# Changes to a minibinder for a Knr4/Smi1-like domain-containing protein

The target was a Knr4/Smi1-like domain-containing protein.

Target sequence: MYLGPPIERPDIDALQSSALSTLGIVLPESYVGFLSRHDGLAAAGVFLYSSTSRSYCDGGSALALVEMNLLARGQGSMGGYVELGESDMDCYVFEFATGRYQIRDKVAFDNVYEEFTSLDGLLGHIISLIEQHC

Starting minibinder sequence: NSMKEKEAKFMIKKRRETIDHFKKKLKEGGGKLSPQTISQVENLKEVIKKYFKETGLKEKEFIEAEKEMMDQLDELLKNQ

The two are predicted to dock like this:
Amino acid sequence: MYLGPPIERPDIDALQSSALSTLGIVLPESYVGFLSRHDGLAAAGVFLYSSTSRSYCDGGSALALVEMNLLARGQGSMGGYVELGESDMDCYVFEFATGRYQIRDKVAFDNVYEEFTSLDGLLGHIISLIEQHC
Amino acid sequence: NSMKEKEAKFMIKKRRETIDHFKKKLKEGGGKLSPQTISQVENLKEVIKKYFKETGLKEKEFIEAEKEMMDQLDELLKNQ
């Protein structure tokens, strides 16, 4: 399992500025709070996106949030949600209208498997999934 | 190997859940799917087909699961 290093306020501000200018969104405080301790997570094909892209020496990668959301949107910004991570078949999102963290089907995106009121709930699911696959 | 088989069983379970979601949408729509759902069904067919082609799993269980899922997806599209 790879946990990103802590990032400082200037890097958090740069990420929020990039998310606003590129995606038209403000990232949830719980998520940026996590990044201040660990800038992303990668294990067993499960990812929580980071502020910047990184390559790890054993072939693992950190996936940058803004780049991954651009790929997901294609043409333009959507203000309804932001993708915070993924696995092979699921995506992890924050839905702005509800303030909920969600696990959704990558293929049938309207299919919400689980909702959490906090990032900690989502992180608990992610960690449990990683442990089951190890 | 057994890791590939565990992953395939998990993939099959998740894709069956997606197929059940599409069946629910068909029922709610009175036998009619939206253009967006039709596109998702066609995309899922390609995703499943690519998965089994790339993993090369030969066991009867996996061949039968792929055929079953493809037949179910084709049935969803039949009267669209």
């Amino acid at each position: 399992m790879y946990l990103g290093p802590p990032i400082e306020r200037p890097d958090i501000d740069a990420l929020q500025s990039s998310a606003l200018s590129t995606l038209g969104i403000v990232l949830p405080e719980s998520y940026v709070g996590f990044l201040s301790r660990h800038d992303g997570l990668a294990a067993a094909g499960v990812f929580l996106y980071s502020s910047t892209s990184r390559s790890y020496c054993d072939g693992g990668s950190a996936l940058a949030l803004v780049e991954m959301n651009l790929l997901a949107r294609g043409q333009g910004s959507m203000g309804g949600y932001v993708e915070l991570g993924e696995s092979d078949m699921d995506c992890y999102v924050f839905e702005f209208a509800t303030g909920r963290y969600q696990i959704r089907d990558k293929v049938a995106f309207d299919n919400v498997y689980e909702e959490f009121t906090s990032l900690d709930g989502l992180l608990g699911h992610i960690i449990s999934l990683i442990e089951q696959h190890c | 190997n057994s890791m590939k088989e565990k992953e395939a069983k998990f993939m099959i379970k998740k894709r069956r859940e997606t197929i059940d979601h599409f069946k629910k949408k068909l029922k709610e729509g009175g036998g009619k799917l939206s253009p967006q759902t039709i596109s998702q069904v066609e995309n899922l067919k390609e995703v499943i087909k690519k998965y089994f082609k790339e993993t090369g799993l030969k066991e009867k269980e996996f061949i039968e699961a792929e055929k079953e899922m493809m037949d179910q997806l084709d049935e969803l599209l039949k009267n669209q």

Every structure and binding effect described here was predicted by computation, not measured.

## Step 1: M to I at position 11

The binder's M11, in helix 1, rested against target M89. Changing it to isoleucine had a negative predicted effect, and the starting sequence remained the working design. The variant could not be placed reliably on the target. Isoleucine is shorter than methionine and branches near the backbone, so it may have reached M89 less easily.

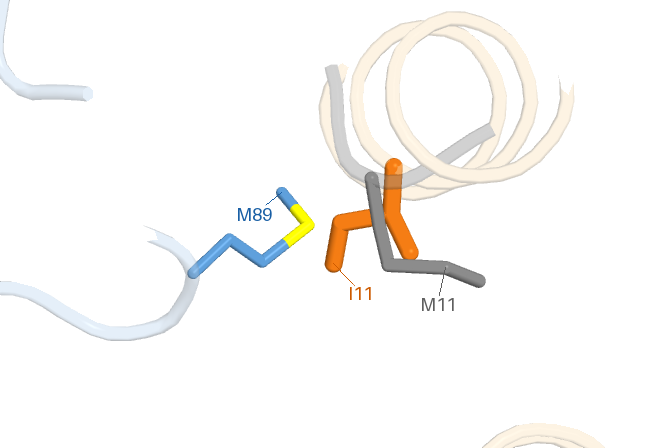
M to I at position 11 beside target M89, with the old side chain in gray, the new one in orange and the target residue in blue. The close-ups each come from a single predicted structure, whose polar contacts are dashed; the description keeps to bonds found in a majority of the models.

## Step 2: E to K at position 66

This change reversed the charge of binder E66, a helix 3 residue with no steady contact with the target. The predicted effect was about neutral, and the change was not kept. K66 made no lasting contact either, which probably explains why its charge mattered so little.

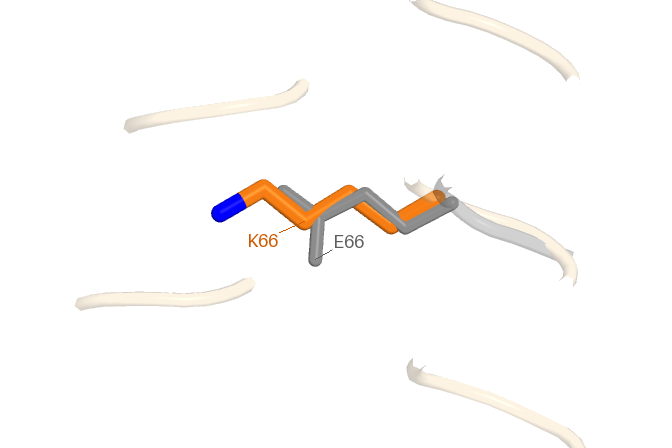
E to K at position 66, with no target residue near enough to be drawn.

## Step 3: K to Y at position 14 and R to I at position 15

In helix 1, binder K14 formed a salt bridge with target D90 and lay against target M89 and Y113, while binder R15 also touched M89. With both replaced, the modelled interface deteriorated sharply, and the pair was dropped. No dependable binding arrangement emerged. Tyrosine lacks the positive charge that paired with D90, a plausible cost, but the two changes could not be judged separately.

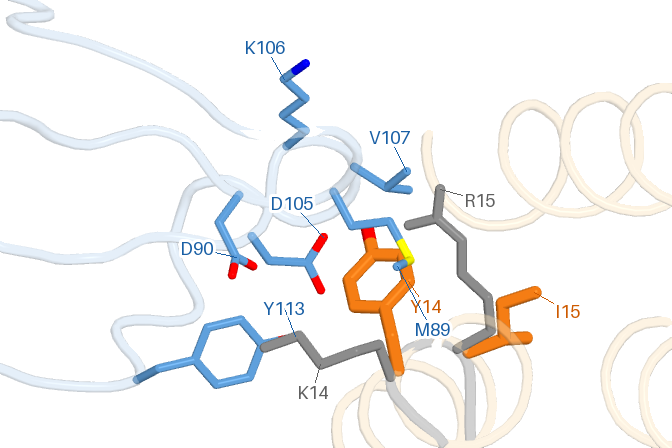
K to Y at position 14 and R to I at position 15, overlaid on the earlier pose near target M89, D90, D105 and Y113.

## Step 4: T to W at position 18 and H to Q at position 21

Further along helix 1, binder T18 hydrogen-bonded to target D105, and binder H21 hydrogen-bonded to target D110 while touching both D110 and N111. The predicted effect of changing the two together was strongly negative, so neither change was kept. The variant's position on the target was uncertain. Crowding by the large tryptophan, disruption of the hydrogen bonds, or both could have been responsible.

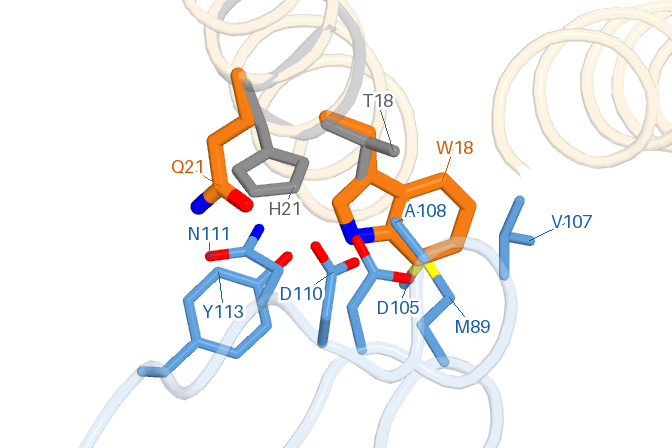
T to W at position 18 and H to Q at position 21, overlaid on the earlier pose near target D105, V107, D110 and N111.

## Step 5: Q to Y at position 40

Binder Q40, in helix 2, sat against target A108. Tyrosine here made the modelled interface deteriorate greatly, and glutamine stayed. The prediction gave no trustworthy placement, possibly because a rigid aromatic ring did not fit beside this target loop as the flexible glutamine had.

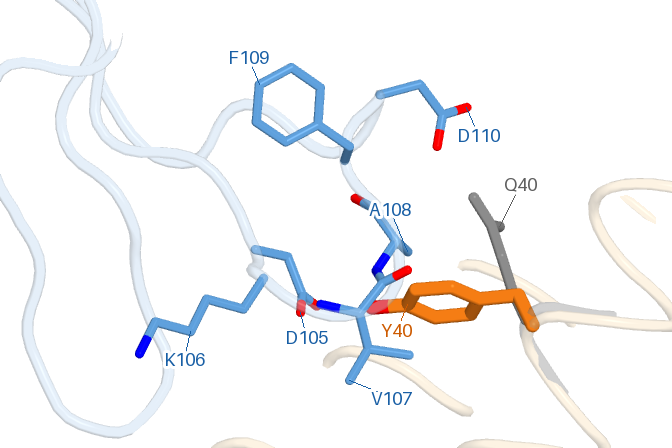
Q to Y at position 40, overlaid on the earlier pose beside target residues D105 to D110.

## Step 6: E to Q at position 17

Binder E17, in helix 1, only grazed target Y113. When it became glutamine, the modelled interface improved, and this variant became the working design. Q17 settled more fully against Y113. Glutamine has nearly the shape of glutamate without its charge, so it may have been easier to accommodate near a target surface carrying the acidic D90, D105 and D110.

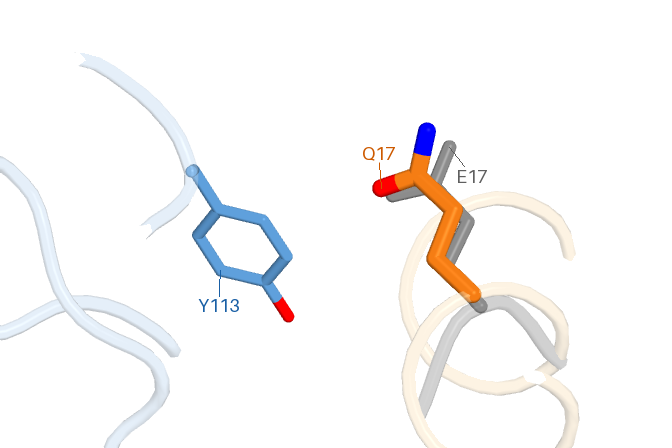
E to Q at position 17, shown with target Y113.

## Step 7: K to M at position 45

The binder's K45, in helix 2, had no persistent contact with the target. Methionine in its place had a negative predicted effect and was not carried forward. M45 did not engage the target either, but a hydrogen bond that the working design made between binder T18 and target Y113 disappeared. The effect may have been indirect, since contacts at position 45 did not explain it.

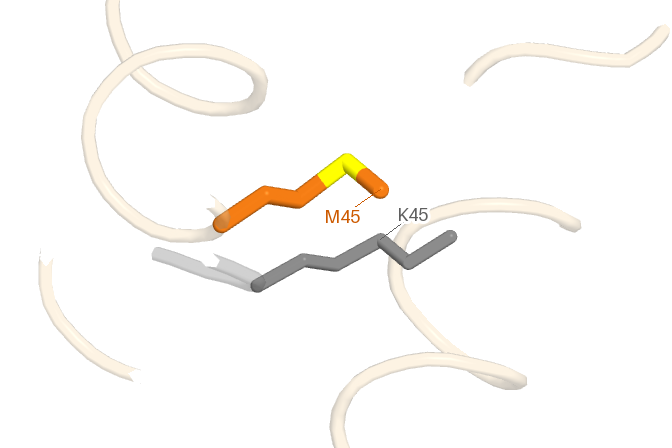
K to M at position 45, with no target residue within drawing range.

## Step 8: H to Q at position 21

Binder H21, which hydrogen-bonded to target D110 and lay against D110 and N111, was now changed alone. The modelled interface deteriorated severely, and the working design kept histidine. No reliable complex was predicted, so this change was damaging even without the tryptophan of step 4. Glutamine can also donate hydrogen bonds, which suggests that the shape or bonding geometry of the histidine ring mattered.

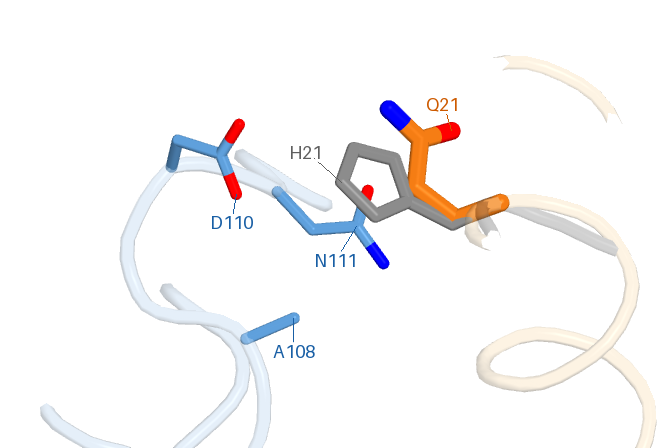
H to Q at position 21, overlaid on the earlier pose near target A108, D110 and N111.

## Step 9: V to I at position 47

In helix 2, binder V47 made no consistent contact with the target. The predicted effect of isoleucine was positive, and I47 joined Q17 in the working design. The new side chain just brushed target V107. Its extra carbon may have extended the hydrophobic surface facing V107 or improved packing within the binder, though so light a contact left the reason uncertain.

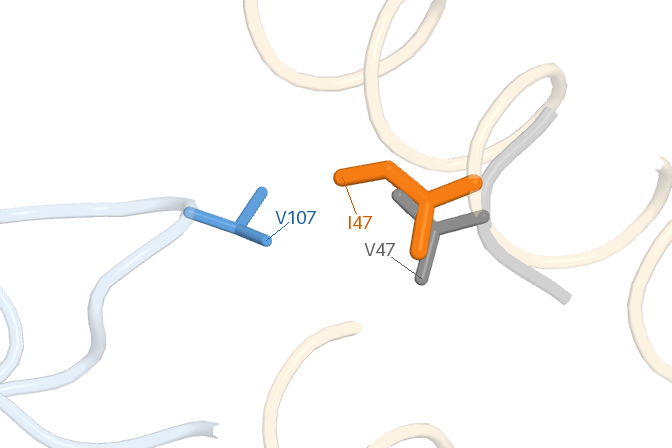
V to I at position 47, shown with target V107.

## Step 10: Q to I at position 40

In the working design, binder Q40 now touched both V107 and A108 of the target. Replacing it with isoleucine had a strongly negative predicted effect, and the change was discarded. The variant had no well-defined position on the target. Isoleucine is much smaller than the tyrosine tried earlier, so bulk alone seemed an unlikely explanation. Glutamine's flexibility or its amide group may have been needed.

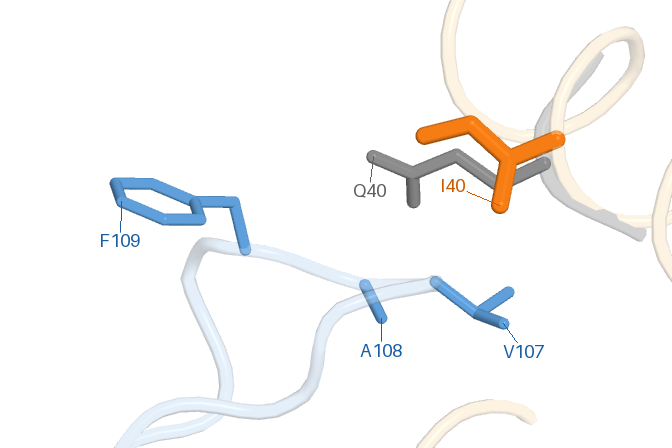
Q to I at position 40, overlaid on the earlier pose near target V107, A108 and F109.

## Step 11: L to E at position 44

Binder L44, in helix 2, made a hydrophobic contact with target V107. With glutamate there, the modelled interface deteriorated greatly, so leucine was retained. The variant's contacts could not be assigned with confidence. Burying a carboxylate against valine would strip away its water without offering a polar partner, a likely reason for the loss.

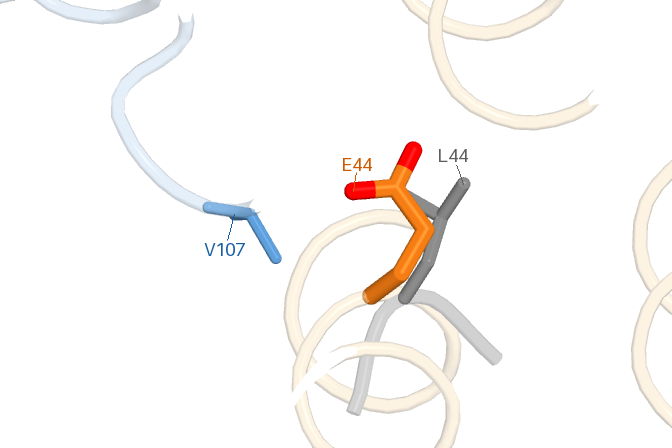
L to E at position 44, shown with target V107.

## Step 12: T to M at position 18

Binder T18 hydrogen-bonded to target D105 and was nestled against both D105 and V107. The predicted effect of methionine was large and negative, leaving the working design as it was. No convincing bound arrangement was found. Like the tryptophan in step 4, methionine is larger than threonine and lacks its hydroxyl, so the site probably suited a small hydrogen-bond donor.

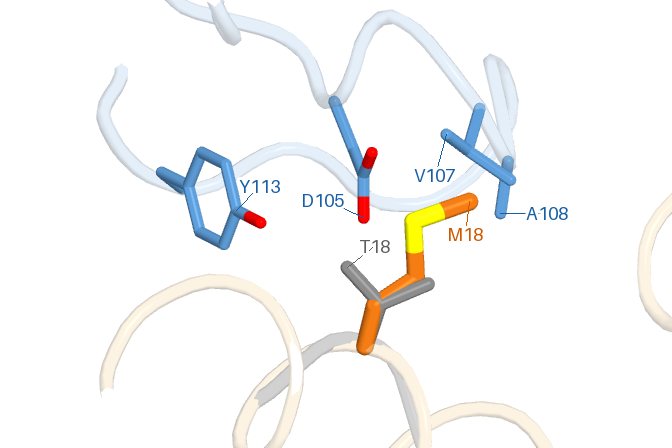
T to M at position 18, overlaid on the earlier pose near target D105, V107, A108 and Y113.

## Step 13: F to D at position 22

The binder's F22, in helix 1, leaned on target A108. The modelled interface deteriorated sharply on changing it to aspartate, and phenylalanine stayed. Where the variant would sit remained unclear. A short, charged side chain presumably gave up the nonpolar contact with A108, and it may also have weakened the helix, since aspartate is a poor helix former.

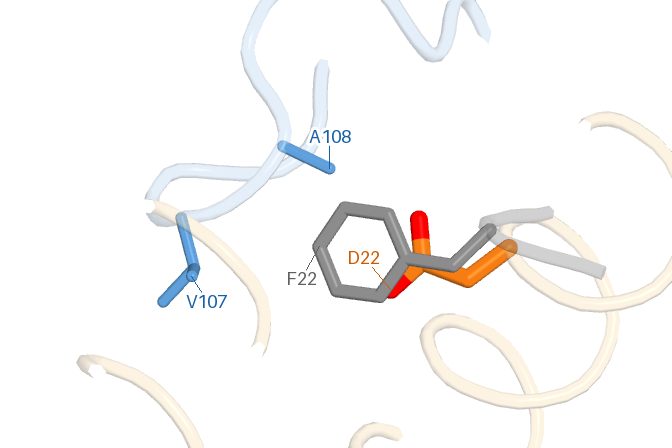
F to D at position 22, shown with target V107 and A108.

## Step 14: H to Q at position 21, with I47 present

This change was repeated on the working design that now included I47, where binder H21 still hydrogen-bonded to target D110 and touched target N111. Its predicted effect was again strongly negative, and it was again dropped. As before, the binder could not be positioned reliably, so the gain at position 47 evidently did not make up for losing histidine.

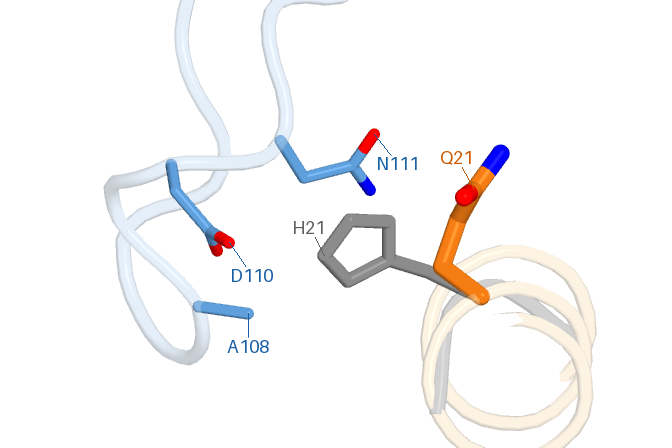
H to Q at position 21, superimposed on the earlier pose with target A108, D110 and N111.

## Step 15: H to L at position 21

Leucine was next put in place of binder H21, the partner of target D110 and N111. The modelled interface deteriorated severely, and histidine was retained. This variant also lacked a credible placement. Leucine is roughly similar in size, but its side chain cannot hydrogen-bond to D110. Together with the glutamine results, this suggested that neither bulk nor polarity alone could stand in for the polar ring.

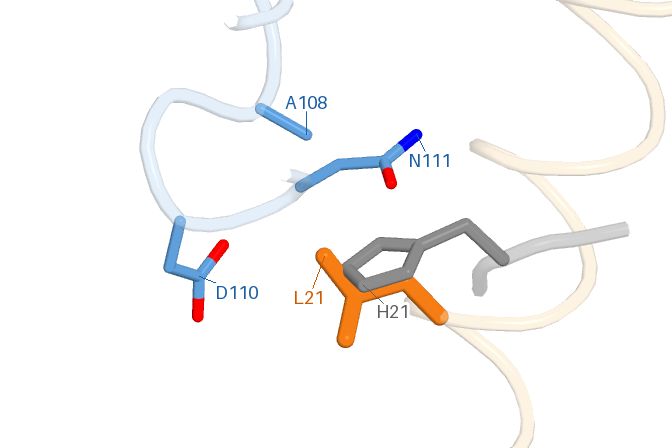
H to L at position 21, shown with target A108, D110 and N111.

## Step 16: F to R at position 10 and K to E at position 53

Binder F10, in helix 1, lay against target M89, whereas binder K53, in helix 2, had no regular contact with the target. Together the two changes had a positive predicted effect, and both entered the working design.

R10 kept the contact with M89 and added a salt bridge to target D88, while E53 made no steady contact. Arginine can lay its long stem against a nonpolar neighbour while its charged tip pairs with an acid. That made the salt bridge a plausible source of the gain, but neither change was tested alone.

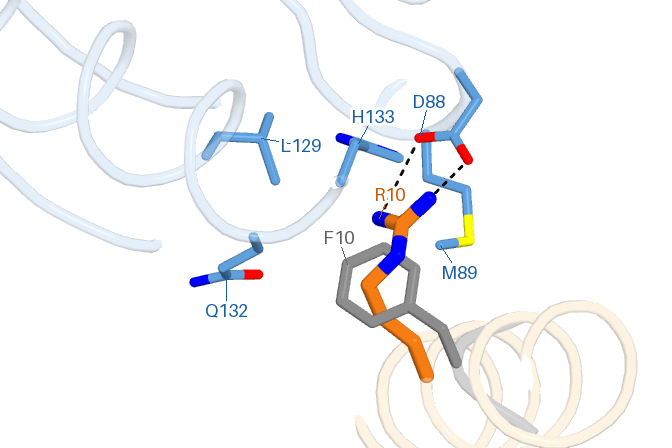
F to R at position 10, shown with target D88, M89, L129, Q132 and H133.

## Step 17: E to I at position 7 and Q to F at position 40

Binder E7, in helix 1, hydrogen-bonded to target H133 and sat near the like charge of target D88. Binder Q40 touched target V107 and A108. With both changed, the modelled interface deteriorated greatly, and the pair was set aside. The predicted placement was too uncertain to reveal new contacts. Earlier results with tyrosine and isoleucine at position 40 cast suspicion on phenylalanine, but the effect of changing E7 remained unknown.

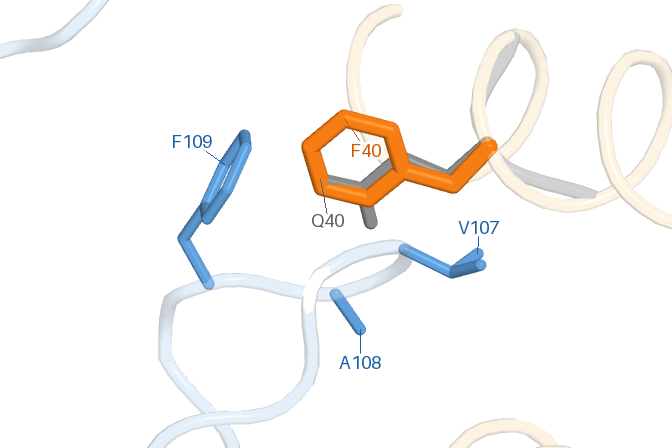
Q to F at position 40, overlaid on the earlier pose near target V107, A108 and F109.

## The final design

The best design overall came from step 16. It carried F to R at position 10, E to Q at position 17, V to I at position 47 and K to E at position 53. Its modelled interface had improved greatly over the start and was predicted with confidence.

Final sequence: NSMKEKEAKRMIKKRRQTIDHFKKKLKEGGGKLSPQTISQVENLKEIIKKYFEETGLKEKEFIEAEKEMMDQLDELLKNQ

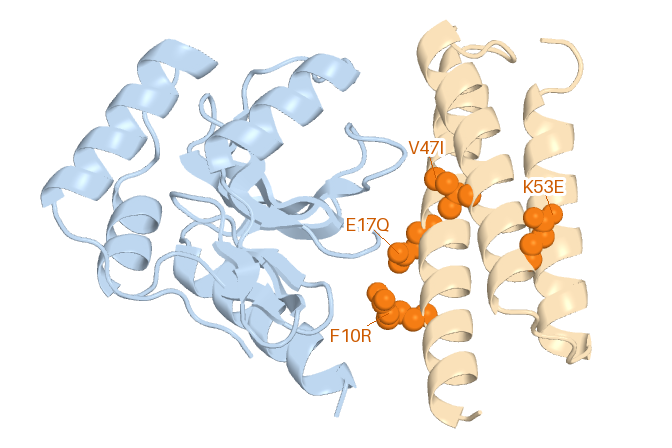
The whole final complex, with the target in pale blue, the binder in pale orange and the side chains that differ from the start as orange spheres.

## What the predictions favored against this target

The predictions favored a binder whose helix 1 met the target's aspartates with positive charges and hydrogen-bond donors. Binder R10, K14 and K25 formed salt bridges with target D88, D90 and D110, respectively, although K25 was never varied. The small hydroxyl-bearing T18 suited target D105, and the ring of H21 suited target D110 and N111.

Around these polar contacts, the predictions preferred a flexible methionine at position 11 against target M89, a neutral glutamine at 17 against target Y113, and phenylalanine at 22 against target A108. On helix 2, they favored hydrophobic L44 and I47 facing target V107, with glutamine at 40 beside V107 and A108.

The changes to avoid, by these predictions, were acidic side chains at the nonpolar positions 22 and 44, aromatic or branched hydrophobic ones at 40, larger ones lacking a hydroxyl at 18, and glutamine or leucine at 21. Isoleucine at 11 and the joint replacement of K14 and R15 were also unfavorable, as was methionine at 45, even though that position made no steady contact with the target.